The target is the U6 snRNA-associated Sm-like protein LSm3.

Target sequence: MADDVDQQQTTNTVEEPLDLIRLSLDERTYVKMRNDRELRGRLHAYDQHLNMILGDVEETIYKSTKQNIPMLFVRGDGIVLVAPPLRVG

Starting nanobody, numbered sequentially rather than by an antibody scheme: QVQLQESGGGLVQAGGSLRLSCTASGRTSSIFEMGWFRQAPGKEREFVATVFLSIGDTDYADSVKGRFTISRDNAKNTVYLQMNSLKPEDTAVYYCAAQAENYYYPGAYIVYWGQGTQVTVSS

Modelled complex:
């Protein structure tokens, strides 16, 4: 049933926004940054400001340049979007 | 708004191969992950495979590892599922899914679904 995903009213969450991030804990998480950087890494920890520690990070800059970063601290104020993988969520 | 169109389903004998395609249209630049799920009659929909479009990493359900391969052609906004060594247990409707940034609420994500394509594997 492909056509009923958004038949419920709004995307209004009854929970805190950070509860959605909990779905990504210990998963390889997608993070989009304000400057069109994209990150995929294992979410080890986060705080109330969305500061994050990601492991085994793959980074793409403007969808073309890739880097591998063993451990990365990400400042929450630079984050546009955090999403769990399709498998989890 | 994103639309997904699957193709490539059909009837195939056990041991055979099929290649599914899913082409996205609309606001495709917002899509960051695409994948495949399947649902057999009377069963829950289950994850099959996924790929992150820019980074290129993939993941597979254990039941298909080594037999199925997902790939992408970003220029065509298309992902493919190459299904080899098919078994009767692979019989299902296969759904394409795309995870994208929500156009109206930046910072939120949304999942779009295709209408599904039937794959039938006969003994």
């Amino acid at each position: 049933m492909a056509d009923d995903v958004d038949q419920q009213q709004t995307t209004n969450t009854v929970e805190e926004p950070l509860d959605l991030i909990r779905l990504s804990l210990d998963e390889r998480t997608y993070v989009k940054m304000r400057n069109d950087r994209e990150l995929r890494g294992r979410l080890h920890a986060y705080d109330q400001h969305l500061n994050m520690i990601l492991g085994d990070v793959e980074e793409t800059i403007y969808k073309s340049t890739k880097q591998n970063i063993p451990m990365l601290f990400v400042r929450g104020d630079g984050i546009v979007l955090v999403a769990p993988p399709l498998r989890v969520g | 708004q994103v639309q997904l169109q699957e193709s490539g389903g059909g009837l195939v004998q056990a041991g055979g191969s099929l290649r599914l395609s899913c082409t996205a249209s609309g606001r495709t630049s917002s899509i960051f992950e695409m994948g495949w799920f399947r649902q057999a009659p009377g069963k829950e929909r289950e994850f099959v495979a996924t790929v992150f479009l820019s980074i290129g990493d993939t993941d597979y359900a254990d039941s298909v590892k080594g037999r199925f391969t997902i790939s992408r052609d970003n220029a065509k906004n298309t992902v493919y599922l190459q299904m080899n060594s098919l078994k009767p247990e692979d019989t299902a409707v296969y759904y394409c899914a795309a995870q994208a940034e929500n156009y109206y609420y930046p910072g939120a994500y949304i999942v779009y679904w295709g209408q599904g394509t039937q794959v039938t594997v006969s003994s």

All structures and binding effects here are computed rather than measured, and they may be mistaken.

Round 1 mutates the binder's glutamate 33 to tyrosine, phenylalanine 52 to tyrosine and tyrosine 105 to threonine. Predicted affinity is about the same as for the starting design, which remains the reference, the best design so far. Tyr33 trades a hydrogen bond to the target's Leu86 backbone for one to Arg40. Tyr52 stays against the target's Tyr30 and Arg40 and bonds to Glu38, but leaves Pro85. Position 105 makes no lasting contact either way. Gains and losses appear to cancel.

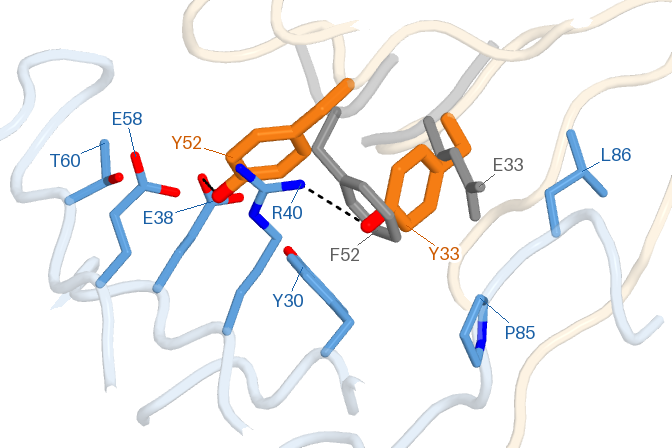
Phenylalanine 52 to tyrosine and glutamate 33 to tyrosine near the target's Tyr30, Glu38, Arg40 and Leu86, with old side chains gray, new ones orange and target residues blue. Each close-up shows one of several predicted models, with close polar atoms joined by dashes; the discussion ignores those that don't recur across predictions.

Round 2 changes phenylalanine 32 to isoleucine, isoleucine 55 to threonine, aspartate 59 to lysine and tyrosine 109 to isoleucine. Predicted binding is far weaker, and the binder cannot be placed reliably. In the reference, the rings of Phe32 and Tyr109 cover the target's Leu81 and Ala83, Ile55 rests against its Glu38 to Arg40 stretch, and Asp59 pairs with its Arg87. Removing both rings and reversing that charge could each be costly.

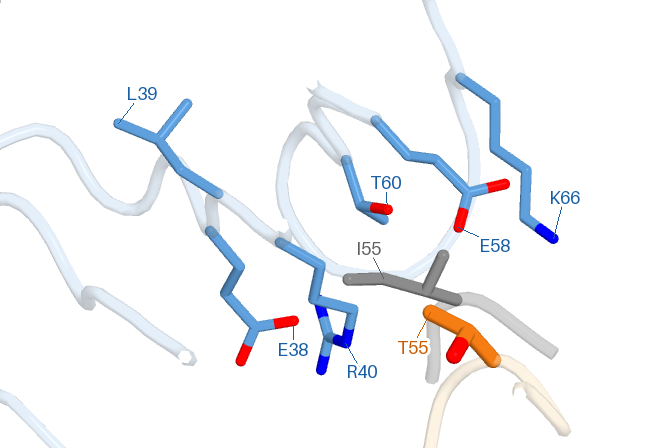
Isoleucine 55 to threonine, with the target's Glu38, Arg40, Glu58 and Lys66.

Round 3 takes serine 54 to glycine, alanine 97 to glutamate and asparagine 102 to glycine. Predicted affinity falls sharply, leaving no trustworthy model of the complex. Glycine cannot supply Ser54's hydrogen bond to the target's Glu38, and Glu97 would put a charge where alanine meets the target's hydrophobic Leu86. Asn102 has no stable contact to lose.

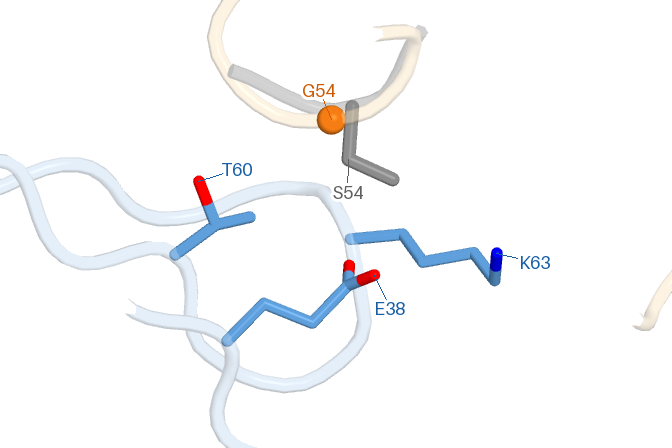
Serine 54 to glycine, overlaid on the reference pose near the target's Glu38, Thr60 and Lys63.

In round 4, phenylalanine 32 becomes tyrosine, methionine 34 becomes arginine and tyrosine 105 becomes phenylalanine. The variant is a poorer predicted binder. Tyr32 keeps the target's Tyr30 and Leu81 but loses Ala83, and the binder's Glu33 and Phe52 slip off the target's Pro85. Positions 34 and 105 contribute little contact before or after. Residue 34 usually points into a nanobody's core, where arginine may fit badly.

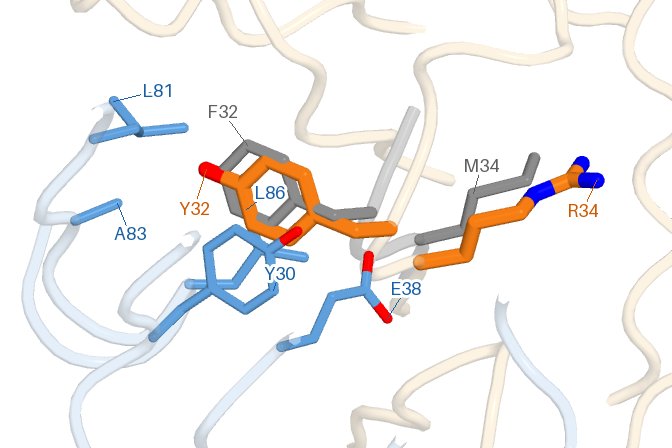
Phenylalanine 32 to tyrosine and methionine 34 to arginine, with the target's Tyr30, Leu81, Ala83 and Leu86.

Round 5 alters CDR2: threonine 50 to valine, serine 54 to tyrosine and isoleucine 55 to leucine. Predicted affinity is lower. Val50 makes fuller contact with the target's Leu86, but Tyr54 gives up the bond to Glu38 to lie against Lys63, and Leu55 leaves Glu38, Leu39 and Arg40. The weakened hold on this target strand may outweigh the gain.

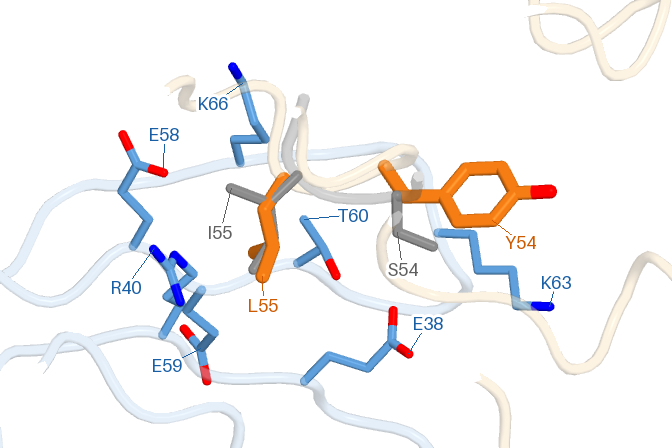
Isoleucine 55 to leucine and serine 54 to tyrosine, with the target's Glu38, Arg40, Thr60 and Lys63.

Round 6 makes one mutation in CDR3, glycine 107 to serine. Predicted binding is essentially unchanged, and the reference stays. Both residues only graze the target's Val80 and Leu81, so the small polar side chain seems to add nothing.

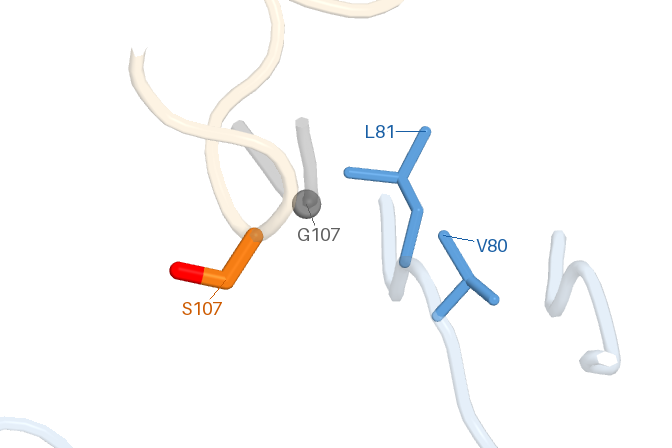
Glycine 107 to serine beside the target's Val80 and Leu81.

Round 7 combines glutamine 99 to arginine, alanine 108 to glycine and valine 111 to lysine. Predicted affinity holds level, so none is kept. Like glutamine, Arg99 bonds to the target's Pro84 backbone and touches Leu86, while position 108 still only brushes Leu81. Lys111 adds a bond to the target's Gly89 backbone, perhaps offset by the binder's Glu33 losing its bond to Leu86.

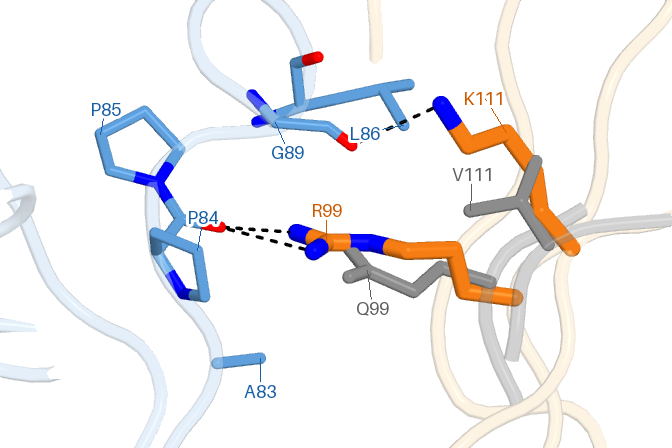
Glutamine 99 to arginine and valine 111 to lysine, with the target's Pro84, Leu86 and Gly89.

Round 8 changes phenylalanine 52 to glutamate, alanine 97 to leucine and tyrosine 109 to methionine. The set is predicted to impair binding severely, and no dependable pose emerges. It removes the ring lying on the target's Tyr30, Arg40 and Pro85, and the one on Leu81, Ala83 and Pro84. Leu97 may also crowd the target's Leu86, but these effects cannot be separated.

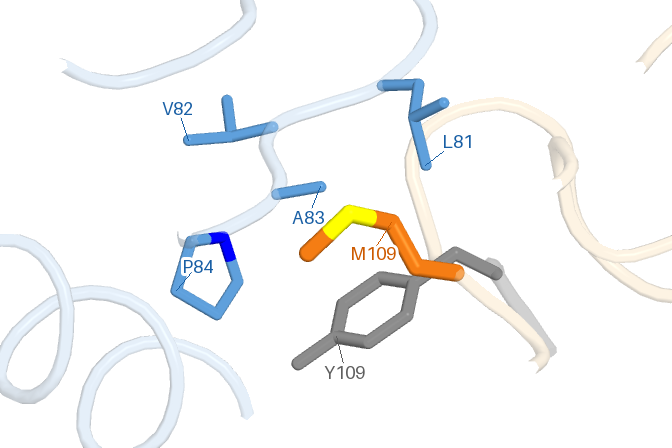
Tyrosine 109 to methionine, overlaid on the reference pose near the target's Leu81, Ala83 and Pro84.

Round 9 tries phenylalanine 32 to tyrosine, isoleucine 55 to leucine, glutamate 101 to proline and valine 111 to glutamine. Predicted binding is weaker. Tyr32 keeps its contacts this time, and Gln111 adds a bond to the target's Gly89 backbone. However, Pro101 exchanges a salt bridge with the target's Lys32 for contact with Leu81, and Leu55 again leaves Glu38 and Leu39. These losses are plausible causes.

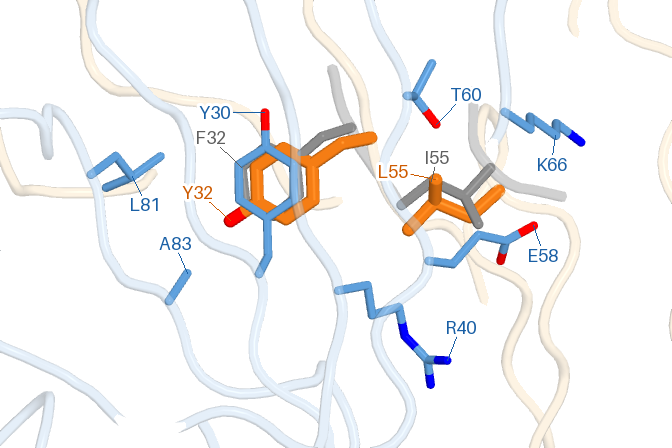
Isoleucine 55 to leucine and phenylalanine 32 to tyrosine, with the target's Tyr30, Arg40, Thr60 and Leu81.

Round 10 mutates glutamine 99 to arginine, alanine 108 to leucine and valine 111 to glutamine. Predicted affinity rises greatly, and this design becomes the reference. Where alanine only skimmed the target's Leu81, Leu108 reaches Glu16, Pro17 and Leu20. The binder repositions: Arg99 preserves glutamine's contacts, Gln111 leaves the target's Leu86 to bond to the Arg87 backbone, and framework residues Phe37 and Arg45 meet the target's Val88. Arg99 and Gln111 each appeared earlier without an overall gain, which points to Leu108 and its new hydrophobic patch, although no variant isolates it.

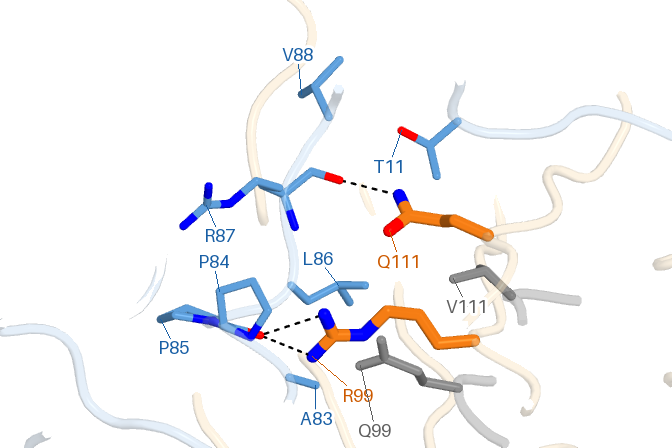
Glutamine 99 to arginine and valine 111 to glutamine, with the target's Pro84, Leu86, Arg87 and Val88.

Round 11 changes only tyrosine 104 to proline. Predicted affinity is much lower. Neither residue holds a contact with the target, yet the pose moves, separating the binder's Leu108, Arg45 and Trp113 from the target's Leu20, Val88 and Gln9, respectively. Proline restricts the backbone, so it probably reshapes CDR3.

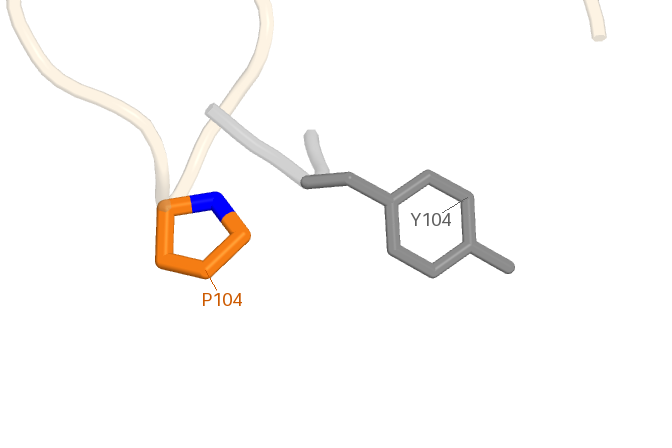
Tyrosine 104 to proline, with the previous binder overlaid on the new pose and no target residue near enough to show.

Round 12 takes glycine 107 to tyrosine. It is a better predicted binder and the new reference. Glycine made only glancing contact, whereas Tyr107 nestles against the target's Pro17, Leu50 and Ile79, and its backbone hydrogen-bonds to those of Val80 and Val82. The large ring appears to fill hydrophobic space and seat the loop along the target's strand. Serine offered no such bulk in round 6, though that was in the earlier pose.

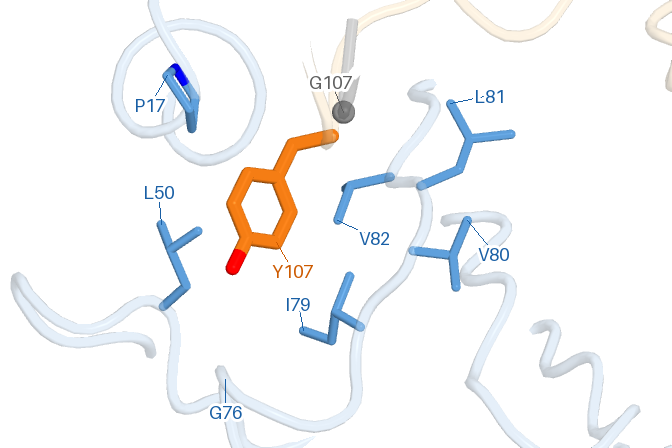
Glycine 107 to tyrosine, with the target's Pro17, Leu50, Ile79, Val80 and Val82.

Round 13 mutates serine 54 to arginine. Predicted affinity drops steeply. The hydrogen bond to the target's Glu38 becomes a salt bridge, but the new positive charge also sits near the target's Lys32. The binder's Ile55, Tyr107 and Leu108 lose contacts with the target's Arg40, Val82 and Pro17, respectively. In this setting, repulsion and a disturbed fit seem to cost more than the bridge returns.

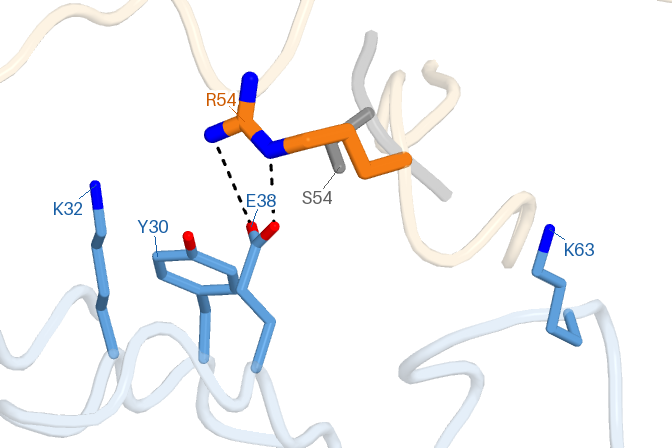
Serine 54 to arginine, with the target's Tyr30, Lys32, Glu38 and Lys63.

In round 14, glutamate 33 becomes valine, phenylalanine 52 becomes serine and glutamate 101 becomes glutamine. Predicted binding is much weaker, with the binder's placement left uncertain. Glu33 by now hardly touches the target. The likelier causes are losing Phe52's ring from the target's Tyr30 and Arg40, and neutralizing the charge that pairs with its Lys32.

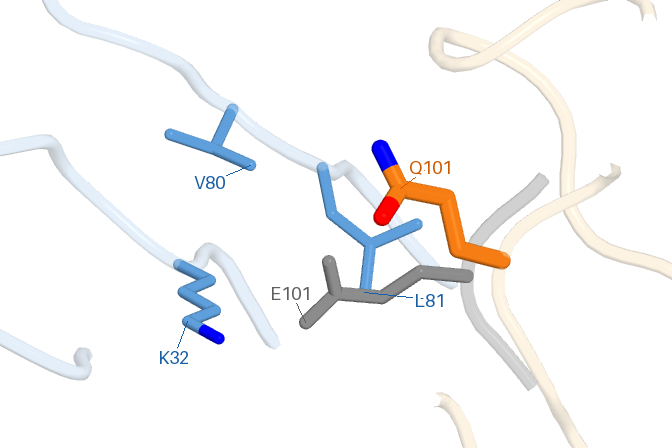
Glutamate 101 to glutamine, overlaid on the reference pose near the target's Lys32, Val80 and Leu81.

Round 15 combines serine 54 to arginine, isoleucine 55 to serine, tyrosine 105 to arginine and proline 106 to arginine. Together they are predicted to improve binding, and all enter the reference. Arg54 now forms salt bridges with the target's Asp36 and Glu38, without the close approach to Lys32. Ser55 releases the target's Glu38 and Arg40 but keeps Thr60 and the backbone bond to Lys66. Positions 105 and 106, previously almost unengaged, now bond to the target's backbone: Arg105 at Glu15, and Arg106 at Gly76, Asp77 and Ile79, despite nearby Arg34. Since Arg54 alone was unfavorable, its effect depends on context. The smaller Ser55 may give it room, or the CDR3 arginines may carry the gain.

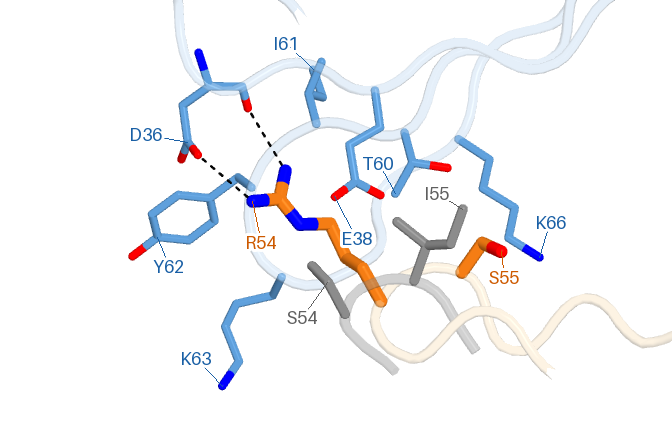
Serine 54 to arginine and isoleucine 55 to serine, with the target's Asp36, Glu38, Thr60, Lys63 and Lys66.

Round 16 changes glutamate 33 to isoleucine, phenylalanine 52 to tyrosine, arginine 54 to serine and arginine 106 to glycine. The result is a far poorer predicted binder. Ile33 settles against the target's Leu86, and Tyr52 matches phenylalanine's contacts. But Ser54 replaces the salt bridges with a hydrogen bond to the target's Glu38, Gly106 loses the bonds to the target's backbone, and the pose moves. Removing the arginines probably explains the loss, though their shares are unknown.

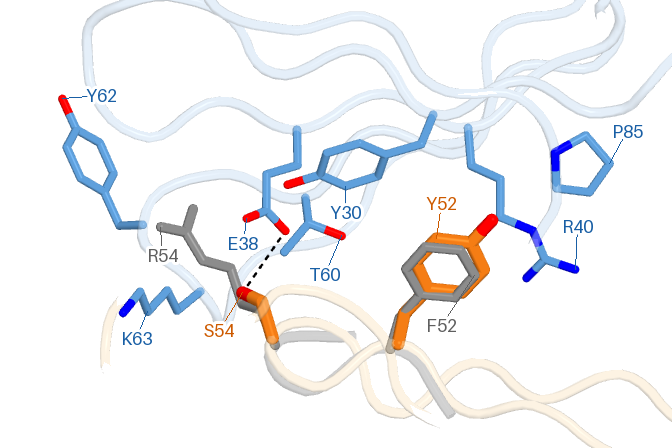
Arginine 54 to serine and phenylalanine 52 to tyrosine, with the target's Tyr30, Glu38, Arg40 and Lys63.

The best design is that of round 15, which also carries the mutations of rounds 10 and 12. Its modelled interface is confident, and its predicted affinity is far higher than at the start.

Final sequence: QVQLQESGGGLVQAGGSLRLSCTASGRTSSIFEMGWFRQAPGKEREFVATVFLRSGDTDYADSVKGRFTISRDNAKNTVYLQMNSLKPEDTAVYYCAARAENYYRRYLYIQYWGQGTQVTVSS

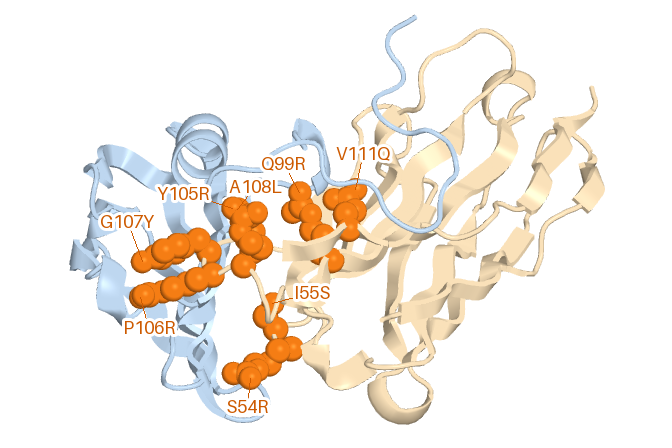
The final complex, with the target pale blue, the binder pale orange and side chains that differ from the start as orange spheres.

For this target, the predictions favor bulky hydrophobic side chains in CDR3: tyrosine at binder position 107 against the target's Pro17, Leu50 and Ile79, and leucine at 108 against Pro17 and Leu20. They also favor keeping the rings of the binder's Phe32, Phe52 and Tyr109 over the target's Tyr30, Arg40 and Leu81 to Pro84, although these positions were never mutated alone.

Around these contacts, the predictions favor matched charges: the binder's Asp57, Asp59 and Glu101 facing the target's Arg40, Arg87 and Lys32, respectively. Arginine at binder position 54 suits the target's Asp36 and Glu38, but is favored only in the design that also has Ser55, Arg105 and Arg106. The features to avoid are proline at 104 and arginine at 54 on its own, and, less certainly, bulk or charge at 97, loss of the aromatic rings and broken salt bridges.